The site on this HTH hxlR-type domain-containing protein poses a mixed chemical problem: a binder must cover nonpolar helical surfaces while accommodating charged side chains and the polar backbone of a glycine-rich loop. The candidate here is a helical minibinder of 87 residues. Every structure and binding outcome below comes from computation, not experiment.

Target sequence: MTDDVFLADCRARLGFDLLSNTWNAVVLWALRDGPRRPVELTERIGGISSKVLTETLRRLQFNGLVARQVRADAPSRVEYQLTDLGRTLLAPIGAVGVWAFENGDDVMAAQEASCTPGTPASESPPTR

Starting binder: GEEEFKRAVLAEAARMPDEELPGFMGYALLLALSALENLQRAMAEYGLGEATEAQVERARAFFLMYGRMFEIIREFYKERMEAQAQQ

## Round 1

Problem: The binder takes tryptophan in place of Leu29, which grazes target Val96 and Ala100, and alanine in place of Leu31, which rests on target Val26. Is this variant predicted to be a stronger or weaker binder than the start?

Solution: Much stronger, and both changes carry forward. Binder Trp29 lies against target Trp99, Ala100, Gly104 and Val107, while Ala31 still meets target Val26. The broad ring probably buries more nonpolar surface, though this round cannot divide the credit.

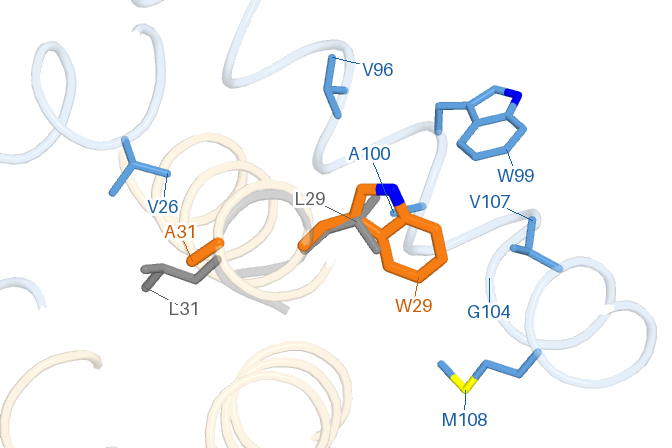
Tryptophan and alanine in place of Leu29 and Leu31, old side chains gray and new orange, with target residues including Val26, Trp99 and Val107 in blue. Only one of the repeated predictions is pictured each time, with dashes for its possible hydrogen bonds; a bond that most other predictions lack is treated as absent in the text.

## Round 2

Problem: Binder Phe70 contacts target Ala100 and Met108. Is the variant with valine in place of Phe70 predicted to be a stronger binder?

Solution: No, it is much weaker. Val70 makes no lasting target contact, probably because it is too short to span the gap the ring fills.

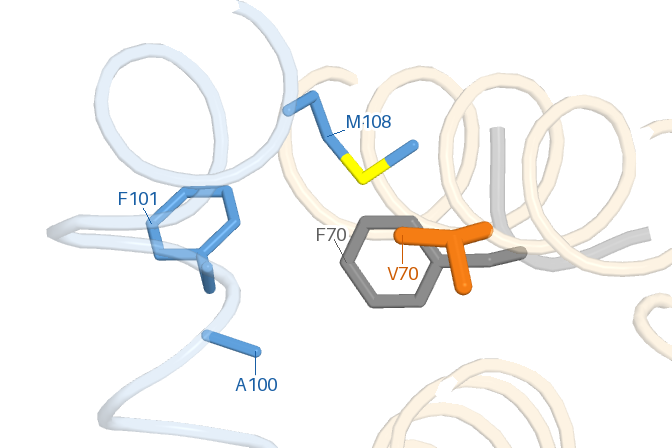
Valine in place of Phe70, near target Ala100, Phe101 and Met108.

## Round 3

Problem: Binder Tyr66 rests on target Gly46 and hydrogen-bonds to its backbone. With phenylalanine in place of Tyr66, where does predicted binding stand relative to the best design so far?

Solution: Behind it. Phe66 meets target Trp23 instead, and binder Leu30 loses its contacts with target Thr22. The missing hydroxyl likely costs the ring its anchor to the loop.

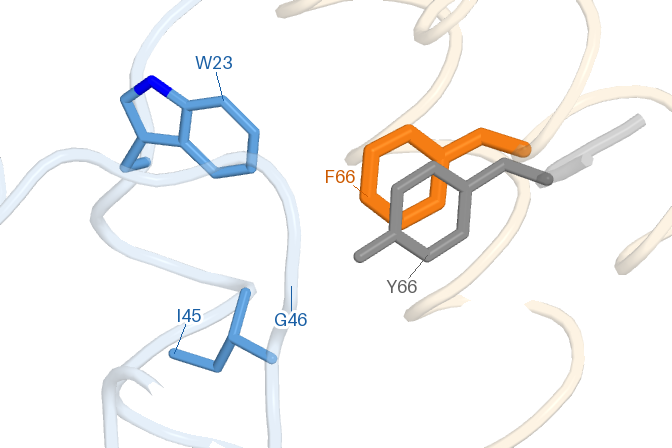
Phenylalanine in place of Tyr66, near target Trp23, Ile45 and Gly46.

## Round 4

Problem: The binder takes leucine in place of Gly26, which skims target Ile93, Val96 and Gly97, and threonine in place of Tyr66, the partner of target Gly46. Is modelled binding stronger or weaker than for the best design so far?

Solution: Much weaker, and no reliable bound arrangement emerges. Leucine may crowd the target helix and threonine may fall short of the loop, but their effects cannot be separated.

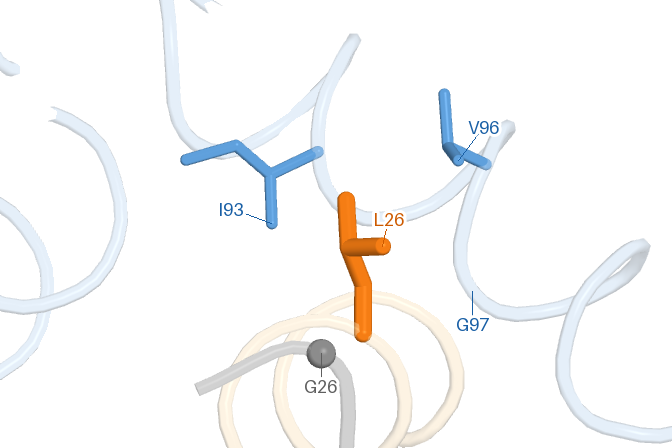
Leucine in place of Gly26, near target Ile93, Val96 and Gly97.

## Round 5

Problem: Binder Gly67 has no consistent contact with the target. Is the variant with arginine in place of Gly67 expected to be a stronger binder?

Solution: Yes, stronger, and the change is kept. Arg67 lies along target Met108 and forms a salt bridge with Glu112, although binder Trp29 loses contact with target Trp99. A long side chain with a charged tip seems to suit these nonpolar and acidic neighbours.

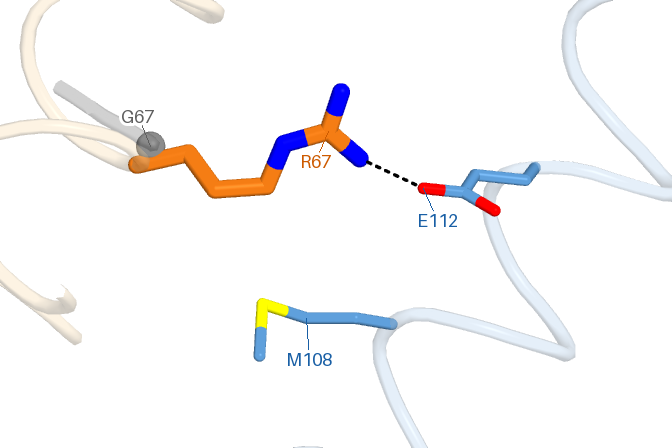
Arginine in place of Gly67, near target Met108 and Glu112.

## Round 6

Problem: Binder Trp29 now covers target Ala100, Gly104, Val107 and Met108. Where does phenylalanine in place of Trp29 leave predicted binding relative to the best design so far?

Solution: Behind it. Phe29 touches target Trp99, Ala100 and Val107 but misses Gly104 and Met108, suggesting that the larger ring covers this patch better.

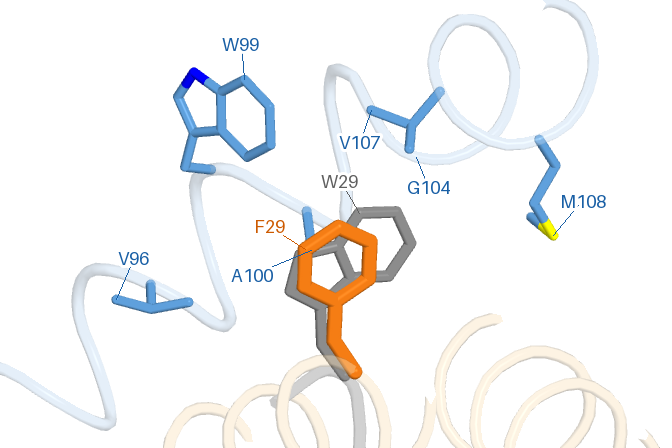
Phenylalanine in place of binder Trp29, near target Trp99, Ala100, Gly104, Val107 and Met108.

## Round 7

Problem: The binder takes leucine in place of Tyr66, which sits against target Gly46 and bonds to its backbone. Is the variant computed to bind more strongly or more weakly than the best design so far?

Solution: Much more weakly. Leu66 finds no stable partner, and several contacts along the binder's second helix shift. Leucine lacks both ring and hydroxyl, which may explain why it costs more than phenylalanine.

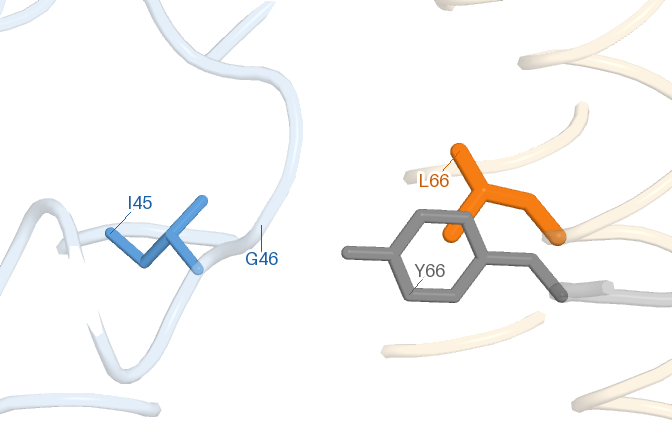
Leucine in place of Tyr66, near target Ile45 and Gly46.

## Round 8

Problem: Binder Arg67 touches target Met108 and pairs with Glu112. Does lysine in place of Arg67 give a stronger predicted binder?

Solution: No, a weaker one. Lys67 keeps both interactions, so its own contacts do not explain the result. Elsewhere, binder Leu30 stops packing against target Thr22.

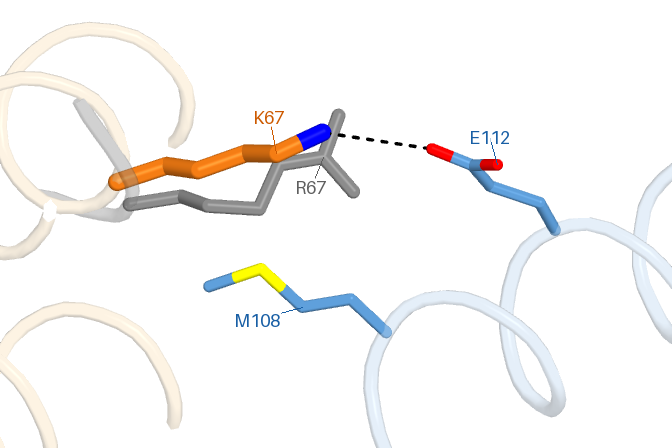
Lysine in place of Arg67, near target Met108 and Glu112.

## Round 9

Problem: Binder Phe63 only brushes target Gln111. With glutamate in place of Phe63, where does modelled binding stand against the best design so far?

Solution: Behind it. Glu63 holds no target contact, binder Arg67 loses its salt bridge to target Glu112, and binder Ala31 leaves target Val26. The new acid, one helical turn from the arginine, may compete for its charge.

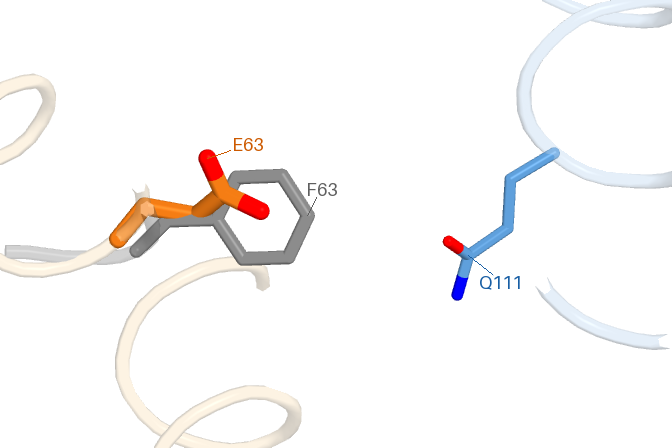
Glutamate in place of Phe63, near target Gln111.

## Round 10

Problem: Binder Gly26 lightly touches target Ile93, Val96 and Gly97. With asparagine in place of Gly26, is predicted binding stronger or weaker than for the best design so far?

Solution: Much weaker, and the binder cannot be placed with confidence. The helices probably approach too closely here to admit a side chain of this size, which also fits the leucine variant.

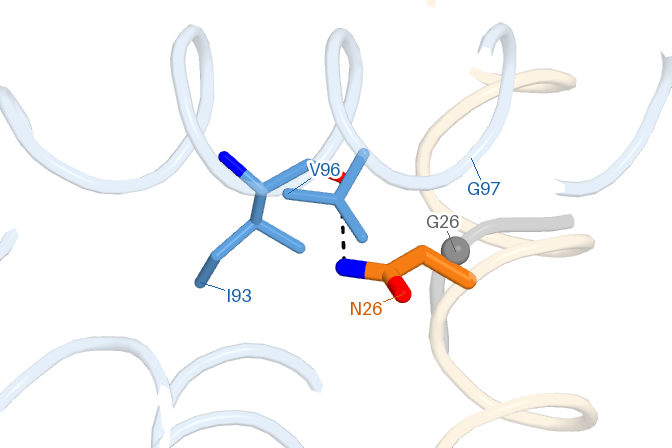
Asparagine in place of Gly26, near target Ile93, Val96 and Gly97.

## Round 11

Problem: The binder takes histidine in place of Tyr66, which bonds to target Gly46, and tyrosine in place of Glu71, which grazes target Met108. Is this variant predicted to be a stronger binder?

Solution: No, it binds about as well in the model, and neither change is kept. His66 hydrogen-bonds to the backbone of target Ile45 and Gly46, and Tyr71 rests on target Met108. Another polar ring may serve at position 66, though the second change could mask a loss.

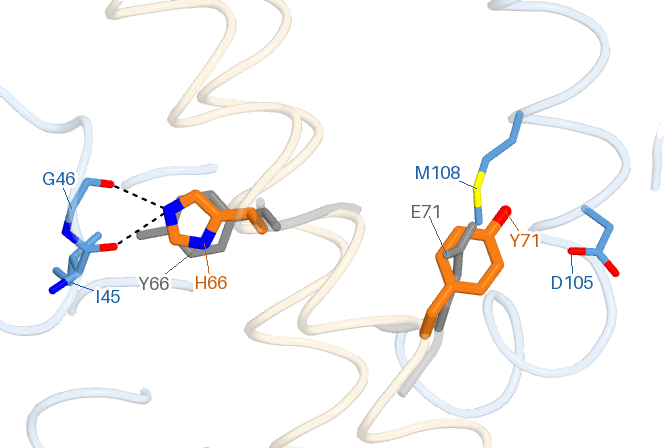
Histidine and tyrosine in place of Tyr66 and Glu71, near target Ile45, Gly46 and Met108.

## Round 12

Problem: Binder Phe70 sits on target Ala100. Where does arginine in place of Phe70 put computed binding relative to the best design so far?

Solution: Far behind. Arg70 hydrogen-bonds to target Gln111 but leaves Ala100, and binder Arg67 loses both target partners. As with valine, giving up the ring's nonpolar contact seems costly, and the neighbouring arginines may also repel each other.

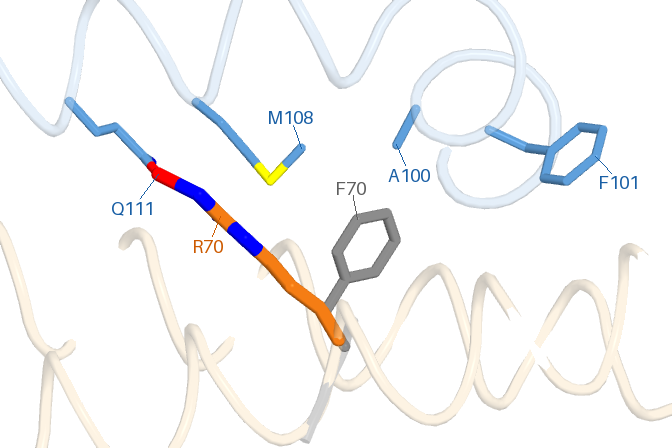
Arginine in place of Phe70, near target Ala100, Met108 and Gln111.

## Round 13

Problem: Binder Pro22 lies against target Gly94 and Val98. With alanine in place of Pro22, is expected binding stronger or weaker than for the best design so far?

Solution: Neither, about on par, so proline stays. Ala22 retains only target Gly94, and binder Glu20 comes near the like-charged target Asp33. The lost valine contact apparently contributes little.

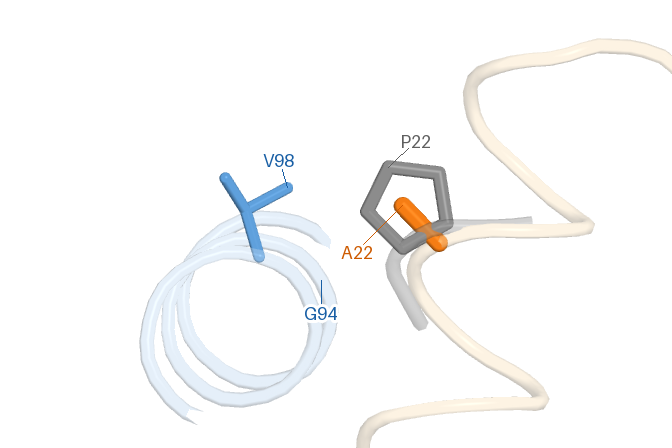
Alanine in place of Pro22, near target Gly94 and Val98.

## Round 14

Problem: Binder Leu30 touches target Thr22 and Val96, with a backbone hydrogen bond to the threonine, while binder Tyr66 holds target Gly46. Do proline in place of Leu30 and aspartate in place of Tyr66 give a stronger predicted binder?

Solution: No, a much weaker one, with no dependable model of the complex. Proline may distort the binder's helix, and aspartate lacks tyrosine's reach and hydrogen-bond donor. Either or both could be responsible.

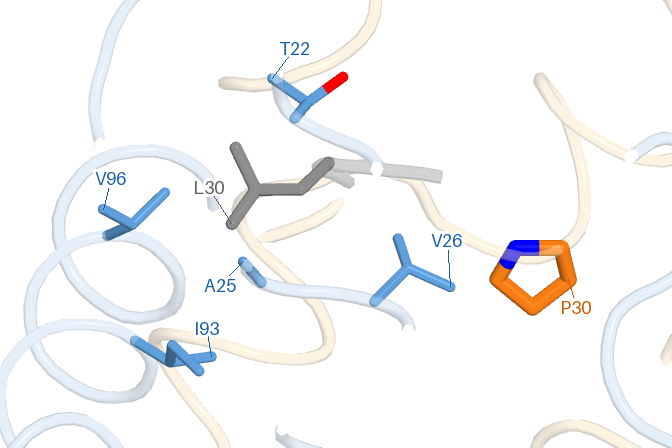
Proline in place of Leu30, laid onto the earlier design's pose, near target Thr22, Ala25 and Val96.

## Round 15

Problem: The binder takes asparagine in place of Leu30, which contacts target Thr22 and Val96, and lysine in place of Arg74, which touches target Phe101 and pairs with Asp105. Where does predicted binding stand relative to the best design so far?

Solution: Level with it, and neither change carries forward. Asn30 meets target Thr22 and Ala25, while Lys74 preserves both of arginine's interactions. Both positions appear to allow some variation, at least together.

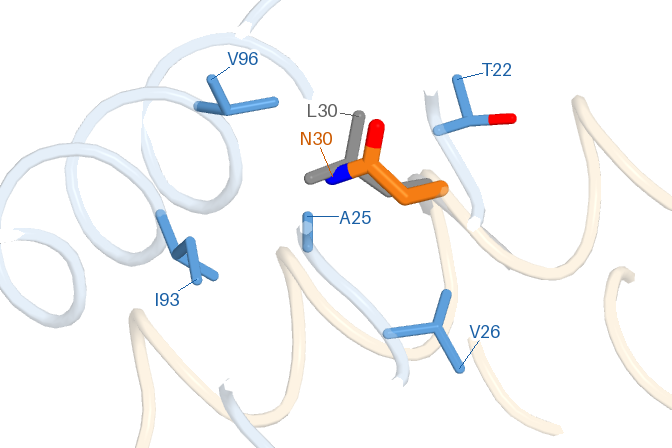
Asparagine in place of Leu30, near target Thr22, Ala25 and Val96.

## Round 16

Problem: Binder Met25 stretches across target Gly97 and Phe101. With valine in place of Met25, is modelled binding stronger or weaker than for the best design so far?

Solution: Weaker. Val25 reaches only target Gly97, and binder Trp29 loses target Met108. Methionine's length is probably what lets it meet the target's aromatic ring.

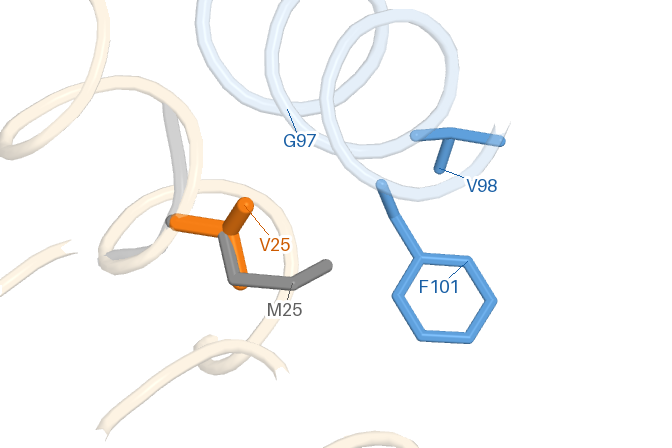
Valine in place of Met25, near target Gly97, Val98 and Phe101.

## Round 17

Problem: Binder Ala35 makes only glancing contact with target Trp23. Is the variant with asparagine in place of Ala35 predicted to be a stronger binder?

Solution: Yes, stronger, and the change is kept. Asn35 hydrogen-bonds to the backbone of target Gly46. This added hold on the loop apparently outweighs two losses: the salt bridge from binder Glu12 to target Arg44, and the bond from binder Ser34 to the backbone of target Trp23.

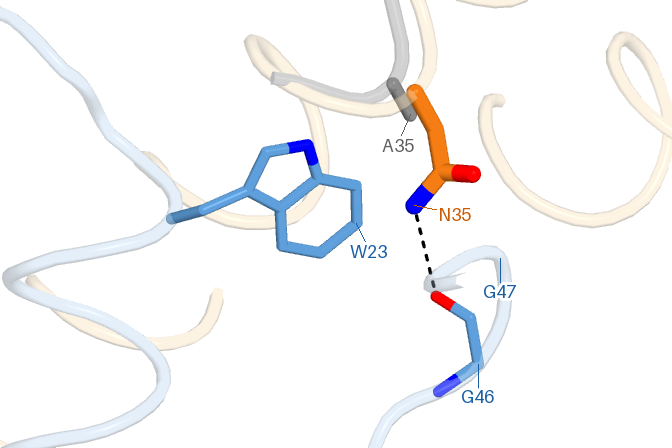
Asparagine in place of Ala35, near target Trp23, Gly46 and Gly47.

## Round 18

Problem: Binder Arg74 leans on target Phe101 and forms a salt bridge with Asp105. Where does tyrosine in place of Arg74 leave predicted binding relative to the best design so far?

Solution: Behind it. Tyr74 keeps the contact with target Phe101 but cannot form the salt bridge. Together with the tolerated lysine variant, this suggests that positive charge matters here.

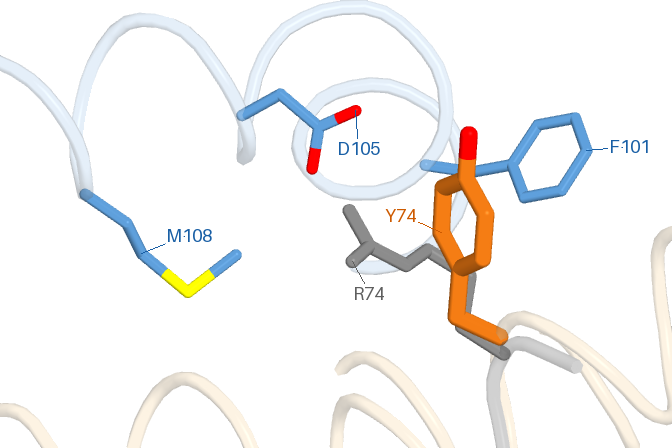
Tyrosine in place of Arg74, near target Phe101, Asp105 and Met108.

## What this target wants

The best design overall comes from round 17 and carries Trp29, Ala31, Asn35 and Arg67. It is predicted to bind far better than the start, with a confidently modelled interface.

Final binder: GEEEFKRAVLAEAARMPDEELPGFMGYAWLAALSNLENLQRAMAEYGLGEATEAQVERARAFFLMYRRMFEIIREFYKERMEAQAQQ

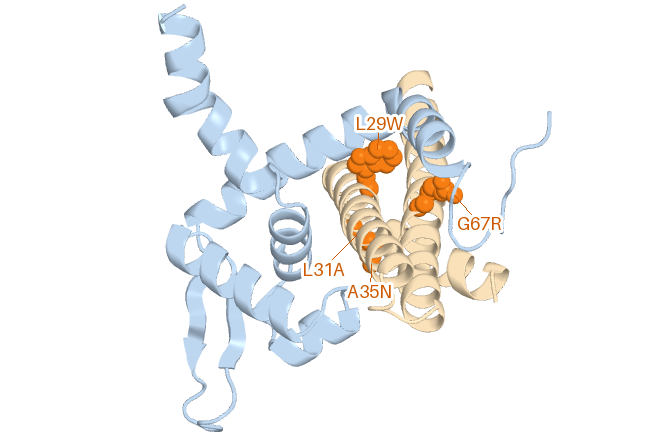
The whole final complex, with the target pale blue, the binder pale orange and side chains that differ from the start as orange spheres.

Against the target helix running from Gly97 to Met108, the predictions favor large nonpolar binder side chains: tryptophan at 29, phenylalanine at 70 and methionine at 25, with glycine at 26 where space seems tight. At the target's Gly46 and Gly47 loop, they favor side chains that hydrogen-bond to backbone, as binder Tyr66, Asn35 and Asn38 do.

They also favor positive charge at binder position 74, facing target Asp105, and arginine over lysine at 67. In the final model that arginine still lies on target Met108, though its salt bridge to Glu112 no longer appears. Binder position 22 seems more forgiving, as does 30 in a paired change.

The changes to avoid, by these predictions, are added bulk at binder position 26, smaller side chains at 25 or 29, an acid at 63, loss of the polar ring at 66, a small or charged residue at 70, and loss of the charge at 74.